# Side-chain changes in a minibinder against a Bacilli Zn-dependent protease

The target is a Zn-dependent protease from Bacilli.

Target sequence: MYKINIIRSDSVYKNILKTPLNDRDSIFTKEILVPFKKKFEVQQIPIHNDAKQTMSAIQFLDAFQKSPKDLRMSDQMSIQYLNNDFWSNCEKYLKVAIDQFANYSISSQVSNYHFTVLLGDSQKPLMYLNKNRGGDGGIPGYIMIYLVPSTSTINSMKSLIAHEVNHNMRYQYIDWDGGSLIELIIAEGLAETM

Starting binder sequence: MRDEDEFAKALEKFLDKLGKDDDLTPDEALEDLTTFLMDFFESDDDDDDEKFEKIFRELKKEAEKNDNPFFRFFLKILKIMFSS

Backbone model:
């Protein structure tokens, strides 16, 4: 049996909007990065900026996300898409996707899932080249979605979550590292050309 | 063909700056990556996969030459974008 821990990023963003710029990264670290600490540890990405030229988890996420320091009151409309119904639907999609593997005698190897959706920045190429949506489900028990909210991207959440859960379940049985994940990406590319 | 030569030259210049600029900040490095991607990844055709494979190979080569954290970090970023 497993538990799904939803990290409500909409609440975090509302708090960040009320917070002076210099204190925003601390809020983001406490409320988002700490719950995902083990994910970033496996990825060898520090959640605190330790030294000059050290790239932190916030800087890693800034390749995709609306940075905490760039969040503005005009972003409230995007945050409002991440409402109670949205999170309830995401939890349902997660449960359905995970439980479907039991049909193939494949059970969850983790007892806790951590899930969140972060605001994507539509001006960043890694977001708009991916149709303003993306995800990182490659670390067992951790699923992080990047989304530029719209009717279209919200409607894609069921398929997006199913996709990331597929990765998550695969990596519960295959050791994740840079080499193994790169091999899997190359093999998927070759399968598409077959 | 001409576009492939421009891509290879731009990739070499991008990697050279990452490896030699001791004062490059993480935010500047990320901006440089963003600019490079904007210049060469405007379509979703088959050429994008070959370009990504070349970027992965060259970043991996540079990461083996030194411990500059930007090379390994960018490998992780690009992996997420193109995992599926």
């Amino acid at each position: 049996m497993y538990k799904i821990n939803i990290i409500r990023s909409d609440s975090v963003y509302k708090n960040i909007l009320k917070t002076p710029l210099n204190d925003r990264d601390s809020i983001f670290t406490k409320e988002i990065l700490v719950p995902f600490k083990k994910k970033f540890e496996v990825q060898q990405i520090p959640i605190h900026n330790d030294a000059k030229q050290t790239m932190s988890a916030i800087q890693f996420l800034d390749a995709f996300q609306k940075s905490p320091k760039d969040l503005r009151m005009s972003d409230q409309m995007s945050i409002q898409y991440l409402n109670n119904d949205f999170w309830s639907n995401c939890e349902k999609y997660l449960k359905v996707a995970i439980d479907q593997f039991a049909n193939y005698s494949i059970s969850s190897q983790v007892s806790n899932y951590h899930f969140t959706v972060l605001l994507g920045d539509s001006q960043k190429p890694l977001m708009y080249l991916n149709k303003n949506r993306g995800g990182d489900g490659g670390i067992p028990g951790y699923i992080m979605i990047y989304l530029v909210p719209s009717t279209s991207t919200i409607n894609s959440m069921k398929s997006l979550i199913a996709h990331e859960v597929n990765h998550n379940m695969r990596y519960q049985y295959i050791d994740w590292d840079g080499g193994s994940l790169i091999e899997l990406i190359i093999a998927e590319g070759l399968a598409e050309t077959m | 063909m001409r576009d492939e030569d421009e891509f290879a030259k731009a990739l070499e210049k991008f990697l050279d700056k990452l490896g030699k600029d001791d004062d490059l900040t993480p935010d500047e490095a990320l901006e440089d990556l963003t600019t490079f991607l904007m210049d060469f990844f405007e379509s979703d055709d088959d050429d994008d996969d070959e370009k990504f494979e070349k970027i992965f190979r060259e970043l991996k080569k540079e990461a083996e030459k030194n411990d500059n954290p930007f090379f390994r970090f960018f490998l992780k970023i690009l992996k997420i974008m193109f995992s599926s």

All structures and binding changes here come from a model's predictions of each variant's interface, not from measurement.

## 1. Leu37→Phe, Met81→Glu and Ser84→Lys

Together, these binder changes send computed binding sharply down, and the variant cannot be placed reliably. In the parent sequence, Leu37 and Met81 cover the target's Pro125, Leu126 and Leu129, while Ser84 grazes the target. A charge at 81 may suit that nonpolar patch poorly, but no change is isolated.

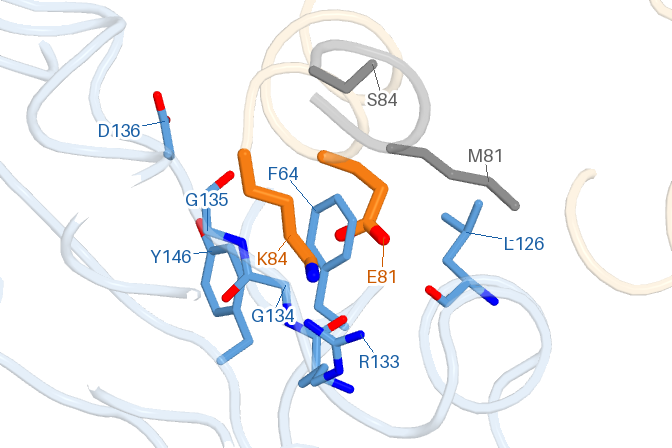
Ser84→Lys and Met81→Glu overlaid on the parent pose near target Leu126 and Asp136, with old side chains gray, new ones orange and target residues blue. Each close-up shows one of several predicted models, with close polar atoms joined by dashes; the discussion ignores those that don't recur across predictions.

## 2. Phe41→Trp, Pro69→Leu and Phe73→Arg

This variant ranks far lower, with no dependable pose. Originally, Phe41 meets target Leu129, Pro69 brushes target Gln53, and Phe73 lies against target Ile45, Met55, Gln59 and Phe60. Putting arginine in that largely hydrophobic site is a plausible cause, though the other changes may contribute.

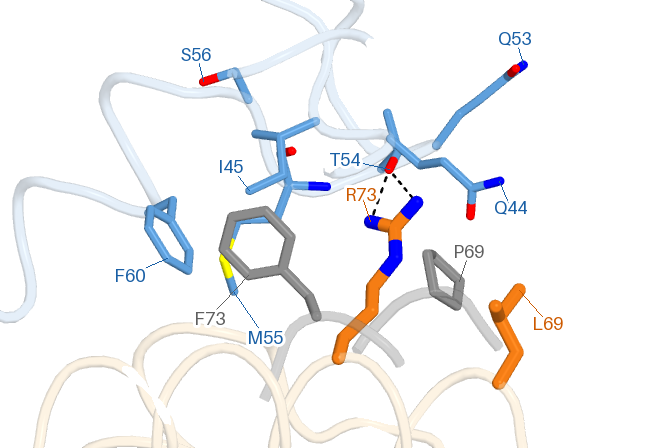
Phe73→Arg and Pro69→Leu with target Ile45, Gln53, Met55 and Phe60.

## 3. Leu78→Phe

Leu78→Phe is expected to help, and it enters the parent sequence. Both side chains only skim target Leu126 from the binder's fourth helix, so the contacts do not explain the gain.

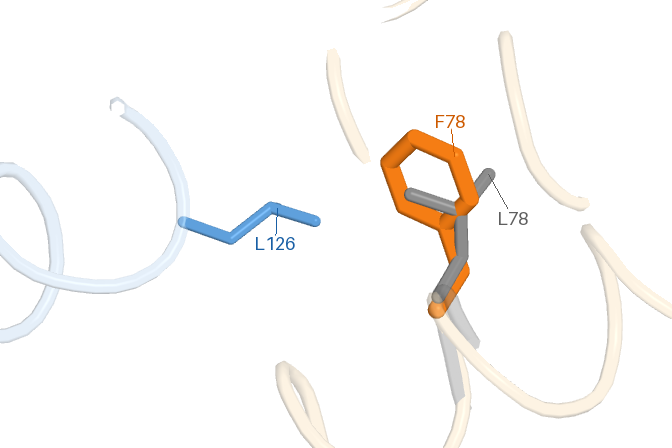
Leu78→Phe beside target Leu126.

## 4. Glu53→Trp, Lys79→Asn and Ile80→Trp

The modelled interaction gets much weaker, and the pose becomes uncertain. In the parent sequence, Glu53 touches target Leu181, Lys79 hydrogen-bonds to the backbone of target Gly178, and Ile80 fits against target Phe60, Phe64 and Asp136. Tryptophan may be too bulky at 80, although the changes cannot be separated.

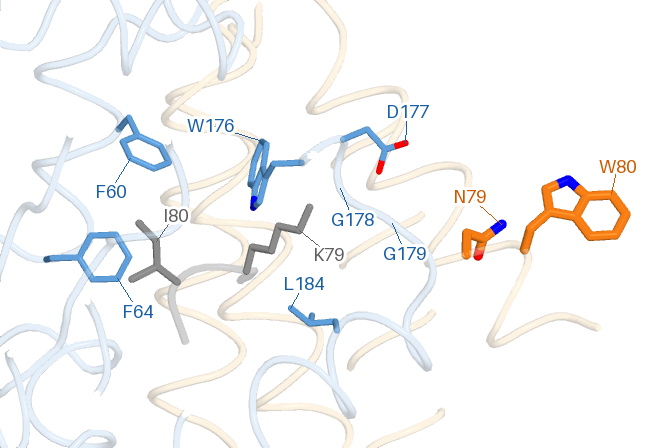
Ile80→Trp and Lys79→Asn overlaid on the parent pose, with target Phe60, Phe64 and Gly178.

## 5. Glu42→Arg

Computed binding holds level with Glu42→Arg, which is not kept. Either side chain in this binder loop makes only marginal contact with target Leu129, probably leaving the charge little to act on. Binder Phe82 loses contact with target Leu184 without evident cost.

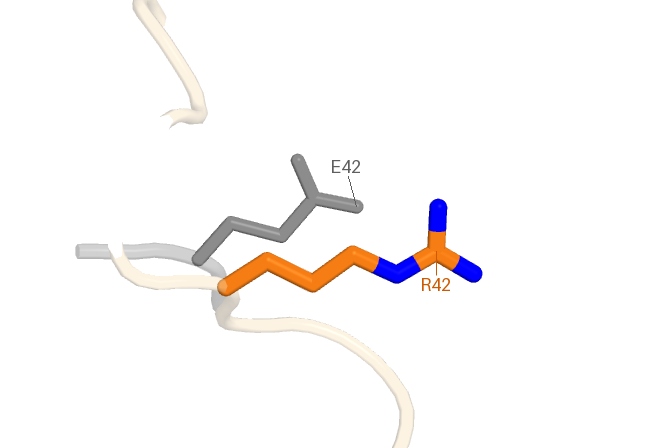
Glu42→Arg, with no target residue near enough to draw.

## 6. Phe56→Leu

Phe56→Leu ranks about the same, so the parent sequence stands. Phenylalanine, on the third helix, rests against target Leu181 and Leu184, whereas the smaller leucine just reaches Leu181. These contacts appear to contribute little.

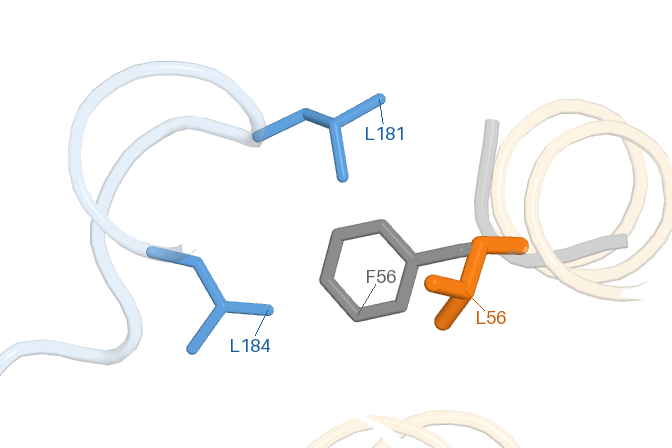
Phe56→Leu with target Leu181 and Leu184.

## 7. Phe41→Lys, Lys76→Tyr and Ser83→Gly

This combination is expected to hurt and is dropped. Lys41 gives up most of the phenylalanine's contact with target Leu129. Tyr76 trades hydrogen bonds to the backbone of target Gln43 and Gln44 for contact with Gln43 and Phe60. Gly83 loses the serine's backbone hydrogen bonds with target His163, His167 and Glu188. The pose also shifts, further obscuring which change is responsible.

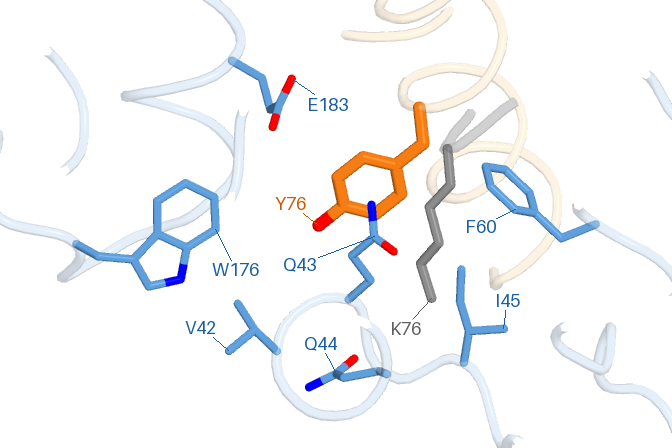
Lys76→Tyr with target Gln43, Gln44, Ile45 and Phe60.

## 8. Thr34→Val

With Thr34→Val alone, computed binding falls steeply and no reliable pose remains. Thr34, on the second helix, sits against target Pro125. Valine is similar in size but has a methyl in place of the hydroxyl. That suggests the hydroxyl matters, although no hydrogen bond to the target accounts for it.

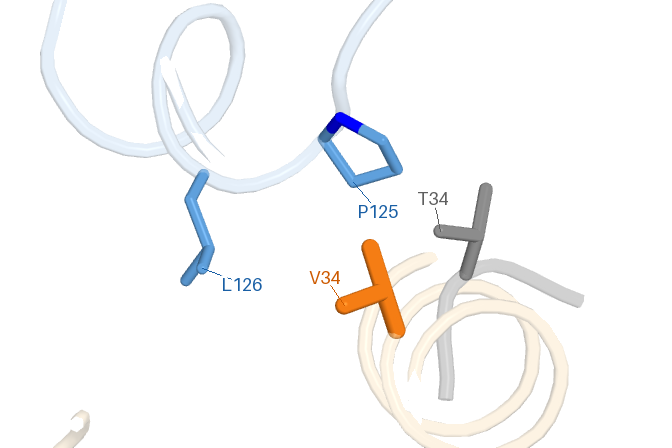
Thr34→Val near target Pro125 and Leu126.

## 9. Lys79→Arg

The modelled interaction is essentially unchanged by Lys79→Arg, and lysine stays. Arginine loses contact with target Leu184 but preserves the hydrogen bond to the backbone of target Gly178, so either long, basic side chain seems adequate.

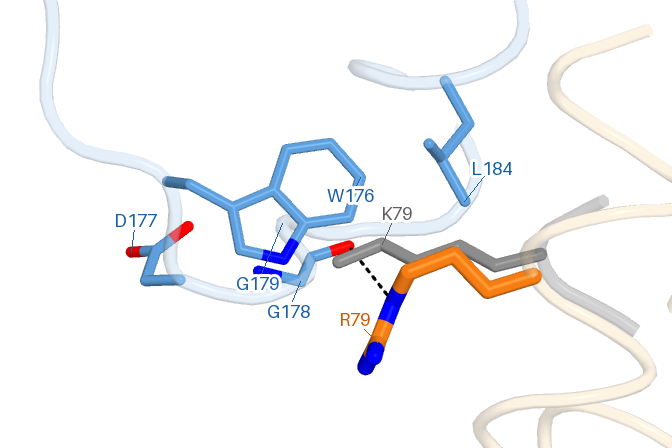
Lys79→Arg with target Gly178 and Leu184.

## 10. Leu37→Ile

Leu37→Ile makes no real difference to the ranking and is not adopted. Isoleucine keeps the leucine's contact with target Pro125 but loses Leu126, suggesting some freedom in the shape of this hydrophobic side chain.

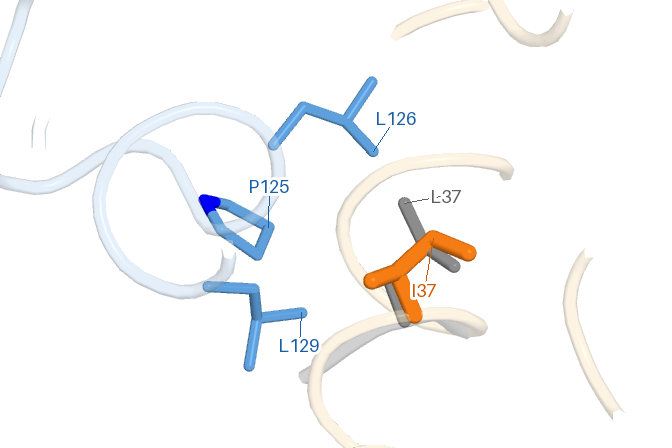
Leu37→Ile with target Pro125, Leu126 and Leu129.

## 11. Glu42→Lys

Glu42→Lys is expected neither to help nor to hurt, and glutamate remains. Like glutamate and arginine, lysine scarcely reaches target Leu129, supporting the view that charge matters little here.

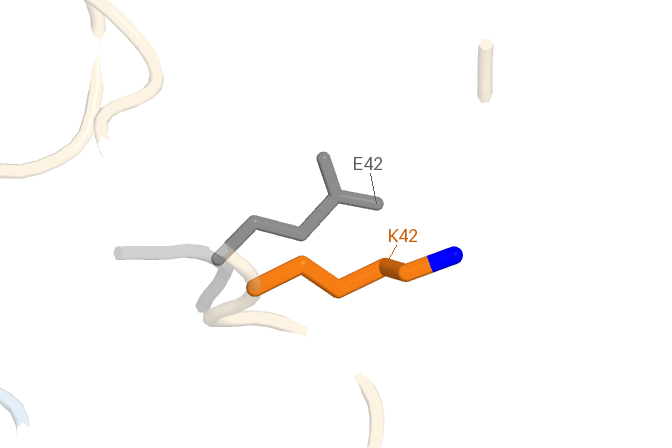
Glu42→Lys, with no target residue within drawing range.

## 12. Met38→Ala

Computed binding goes up with Met38→Ala, which joins Phe78 in the parent sequence. Methionine lies against target Pro125, while alanine only grazes Pro125 and Tyr128, and binder Phe82 loses contact with target Leu184. Reduced contact does not itself explain a gain, but a small side chain may let the second helix settle more comfortably.

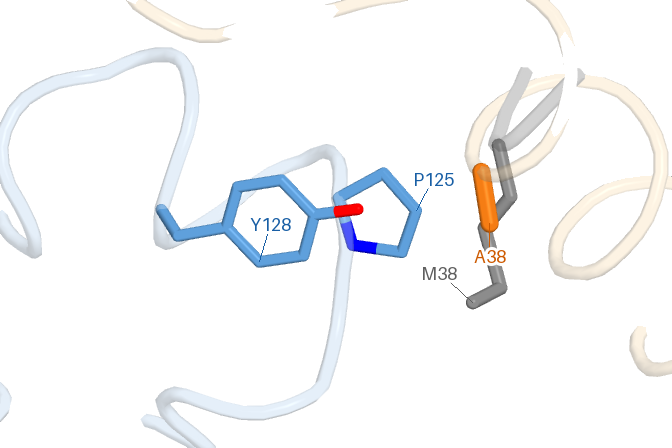
Met38→Ala with target Pro125 and Tyr128.

## 13. Leu30→Met, Thr34→Val and Ala38→Phe

The variant ranks far lower and lacks a trustworthy pose. In the parent sequence, Leu30 meets target Gln59 and Ala63, while Thr34 and, more lightly, Ala38 touch target Pro125. Thr34→Val causes a similar collapse alone in trial 8, so this result says little about the other changes.

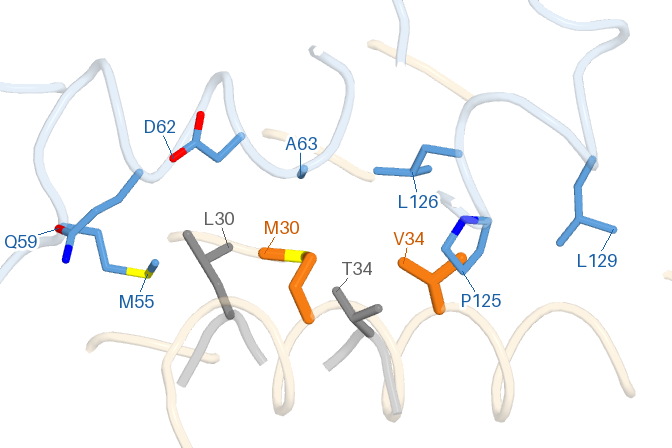
Leu30→Met and Thr34→Val with target Gln59, Ala63 and Pro125.

## 14. Asp22→Pro, Phe56→Tyr and Met81→Val

These changes leave computed binding about where it was and are not carried forward. Position 22 stays at the fringe of target Gln53, and Tyr56 brushes target Leu181 where phenylalanine now has no consistent contact. Val81 keeps target Leu126 and exchanges Leu129 and Asn130 for Phe64, while binder Phe52 gains contact with Leu126. A smaller nonpolar residue thus seems acceptable at 81, at least in this combination.

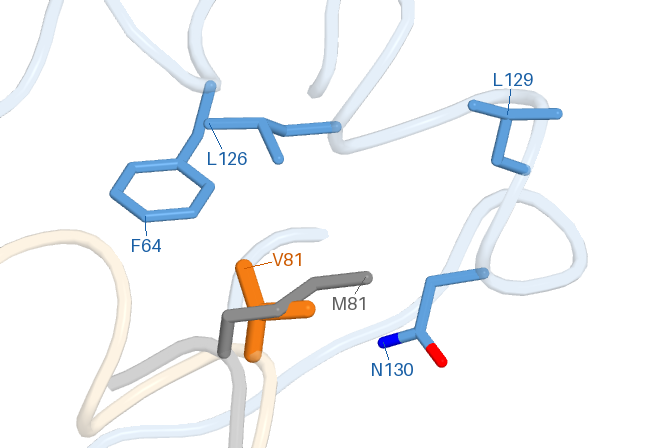
Met81→Val with target Phe64, Leu126, Leu129 and Asn130.

## 15. Phe73→Ala

Phe73→Ala makes the modelled interaction far weaker, leaving the binder's placement uncertain. Alanine removes the ring that lies against target Met55, Gln59 and Phe60. Consistent with the arginine variant in trial 2, this points to Phe73 as a hydrophobic anchor.

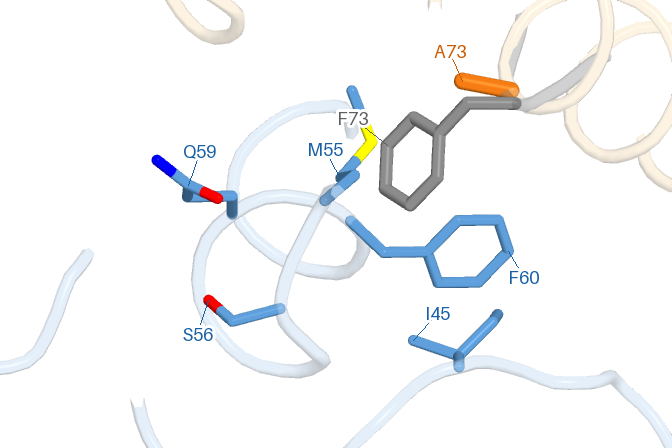
Phe73→Ala with target Met55, Gln59 and Phe60.

## 16. Pro26→Gly, Leu30→Asn and Lys76→Tyr

This set ranks higher, and all of it enters the parent sequence. Gly26 replaces the proline's contacts with target Lys52, Gln53, Met55 and Gln59 with a backbone-to-backbone hydrogen bond to Thr54, perhaps because glycine offers the amide hydrogen that proline lacks. Asn30 keeps contact with target Ala63 and hydrogen-bonds to the backbone of Gln59. Nearby, binder Asp22 and Leu24 form new hydrogen bonds with target Gln53.

Tyr76 gives up the lysine's hydrogen bonds and lies against target Gln43, Phe60 and Trp176, an aromatic setting that plausibly suits its ring. However, it also appears in the lower-ranked trial 7, so the credit belongs to the combination.

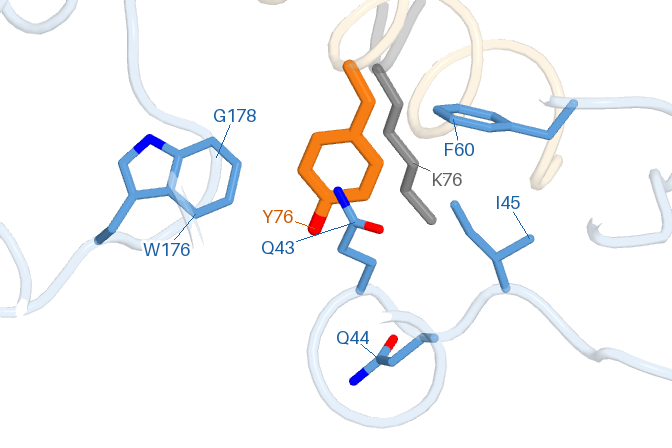
Lys76→Tyr with target Gln43, Phe60 and Trp176.

## 17. Tyr76→Val, Phe82→Tyr and Ser84→Asn

Computed binding drops sharply, and the parent sequence is retained. Val76 touches the same target residues as tyrosine, though with a smaller side chain. Tyr82 loses the contact with target Leu184 that Phe82 has regained, and Asn84 loses the serine's hydrogen bond to target Asn130. Binder residues 22, 26 and 27 also lose hydrogen bonds, despite new ones from 19 and 21. The loss cannot be assigned to one change.

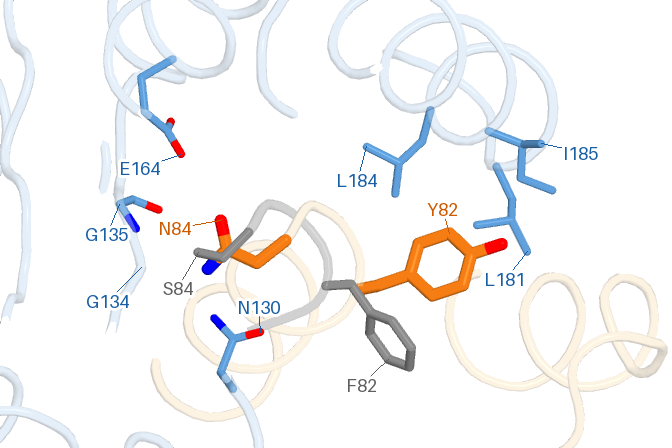
Ser84→Asn and Phe82→Tyr with target Asn130, Glu164 and Leu184.

## The resulting design

The best design comes from trial 16 and carries Pro26→Gly, Leu30→Asn, Met38→Ala, Lys76→Tyr and Leu78→Phe. It ranks far higher than the start, with a confidently predicted interface.

Final binder sequence: MRDEDEFAKALEKFLDKLGKDDDLTGDEANEDLTTFLADFFESDDDDDDEKFEKIFRELKKEAEKNDNPFFRFFLYIFKIMFSS

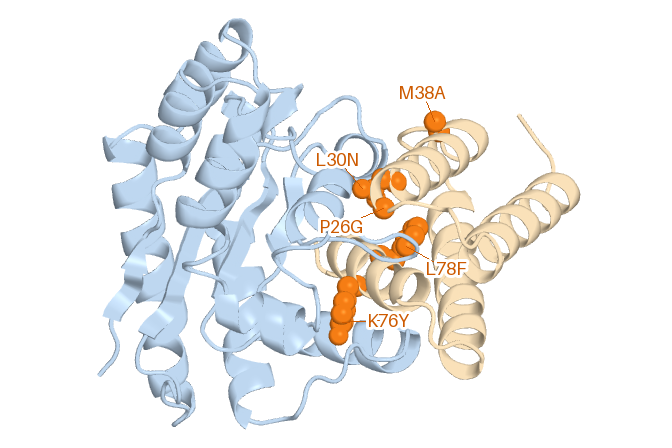
The final complex, with the target pale blue, the binder pale orange and side chains that differ from the start as orange spheres.

## What the target wants from a binder

The predictions favor a hydrophobic face on the binder's fourth helix. Phe73 has the clearest support, and with Tyr76, Ile77 and Ile80 it surrounds target Phe60. Nonpolar residues at binder positions 37, 41 and 81 cover target Pro125, Leu126 and Leu129, and Phe78 helps for reasons the contacts leave open.

On the second helix, the predictions favor threonine at 34 and a small residue at 38, both beside target Pro125. Gly26 and Asn30, favored as a set with Tyr76, add hydrogen bonds to the target backbone at Thr54 and Gln59, while the binder's Ser83 and Ser84 provide polar contacts with target His163 and Asn130. Binder positions 42 and 56 tolerate the substitutions tried, and 79 accepts lysine or arginine.

The clearest changes to avoid are removing the ring at 73 and replacing Thr34 with valine. Charge at 73 or 81, extra bulk at 80 and changes to the terminal serines are also suspect, though they are seen only in combinations.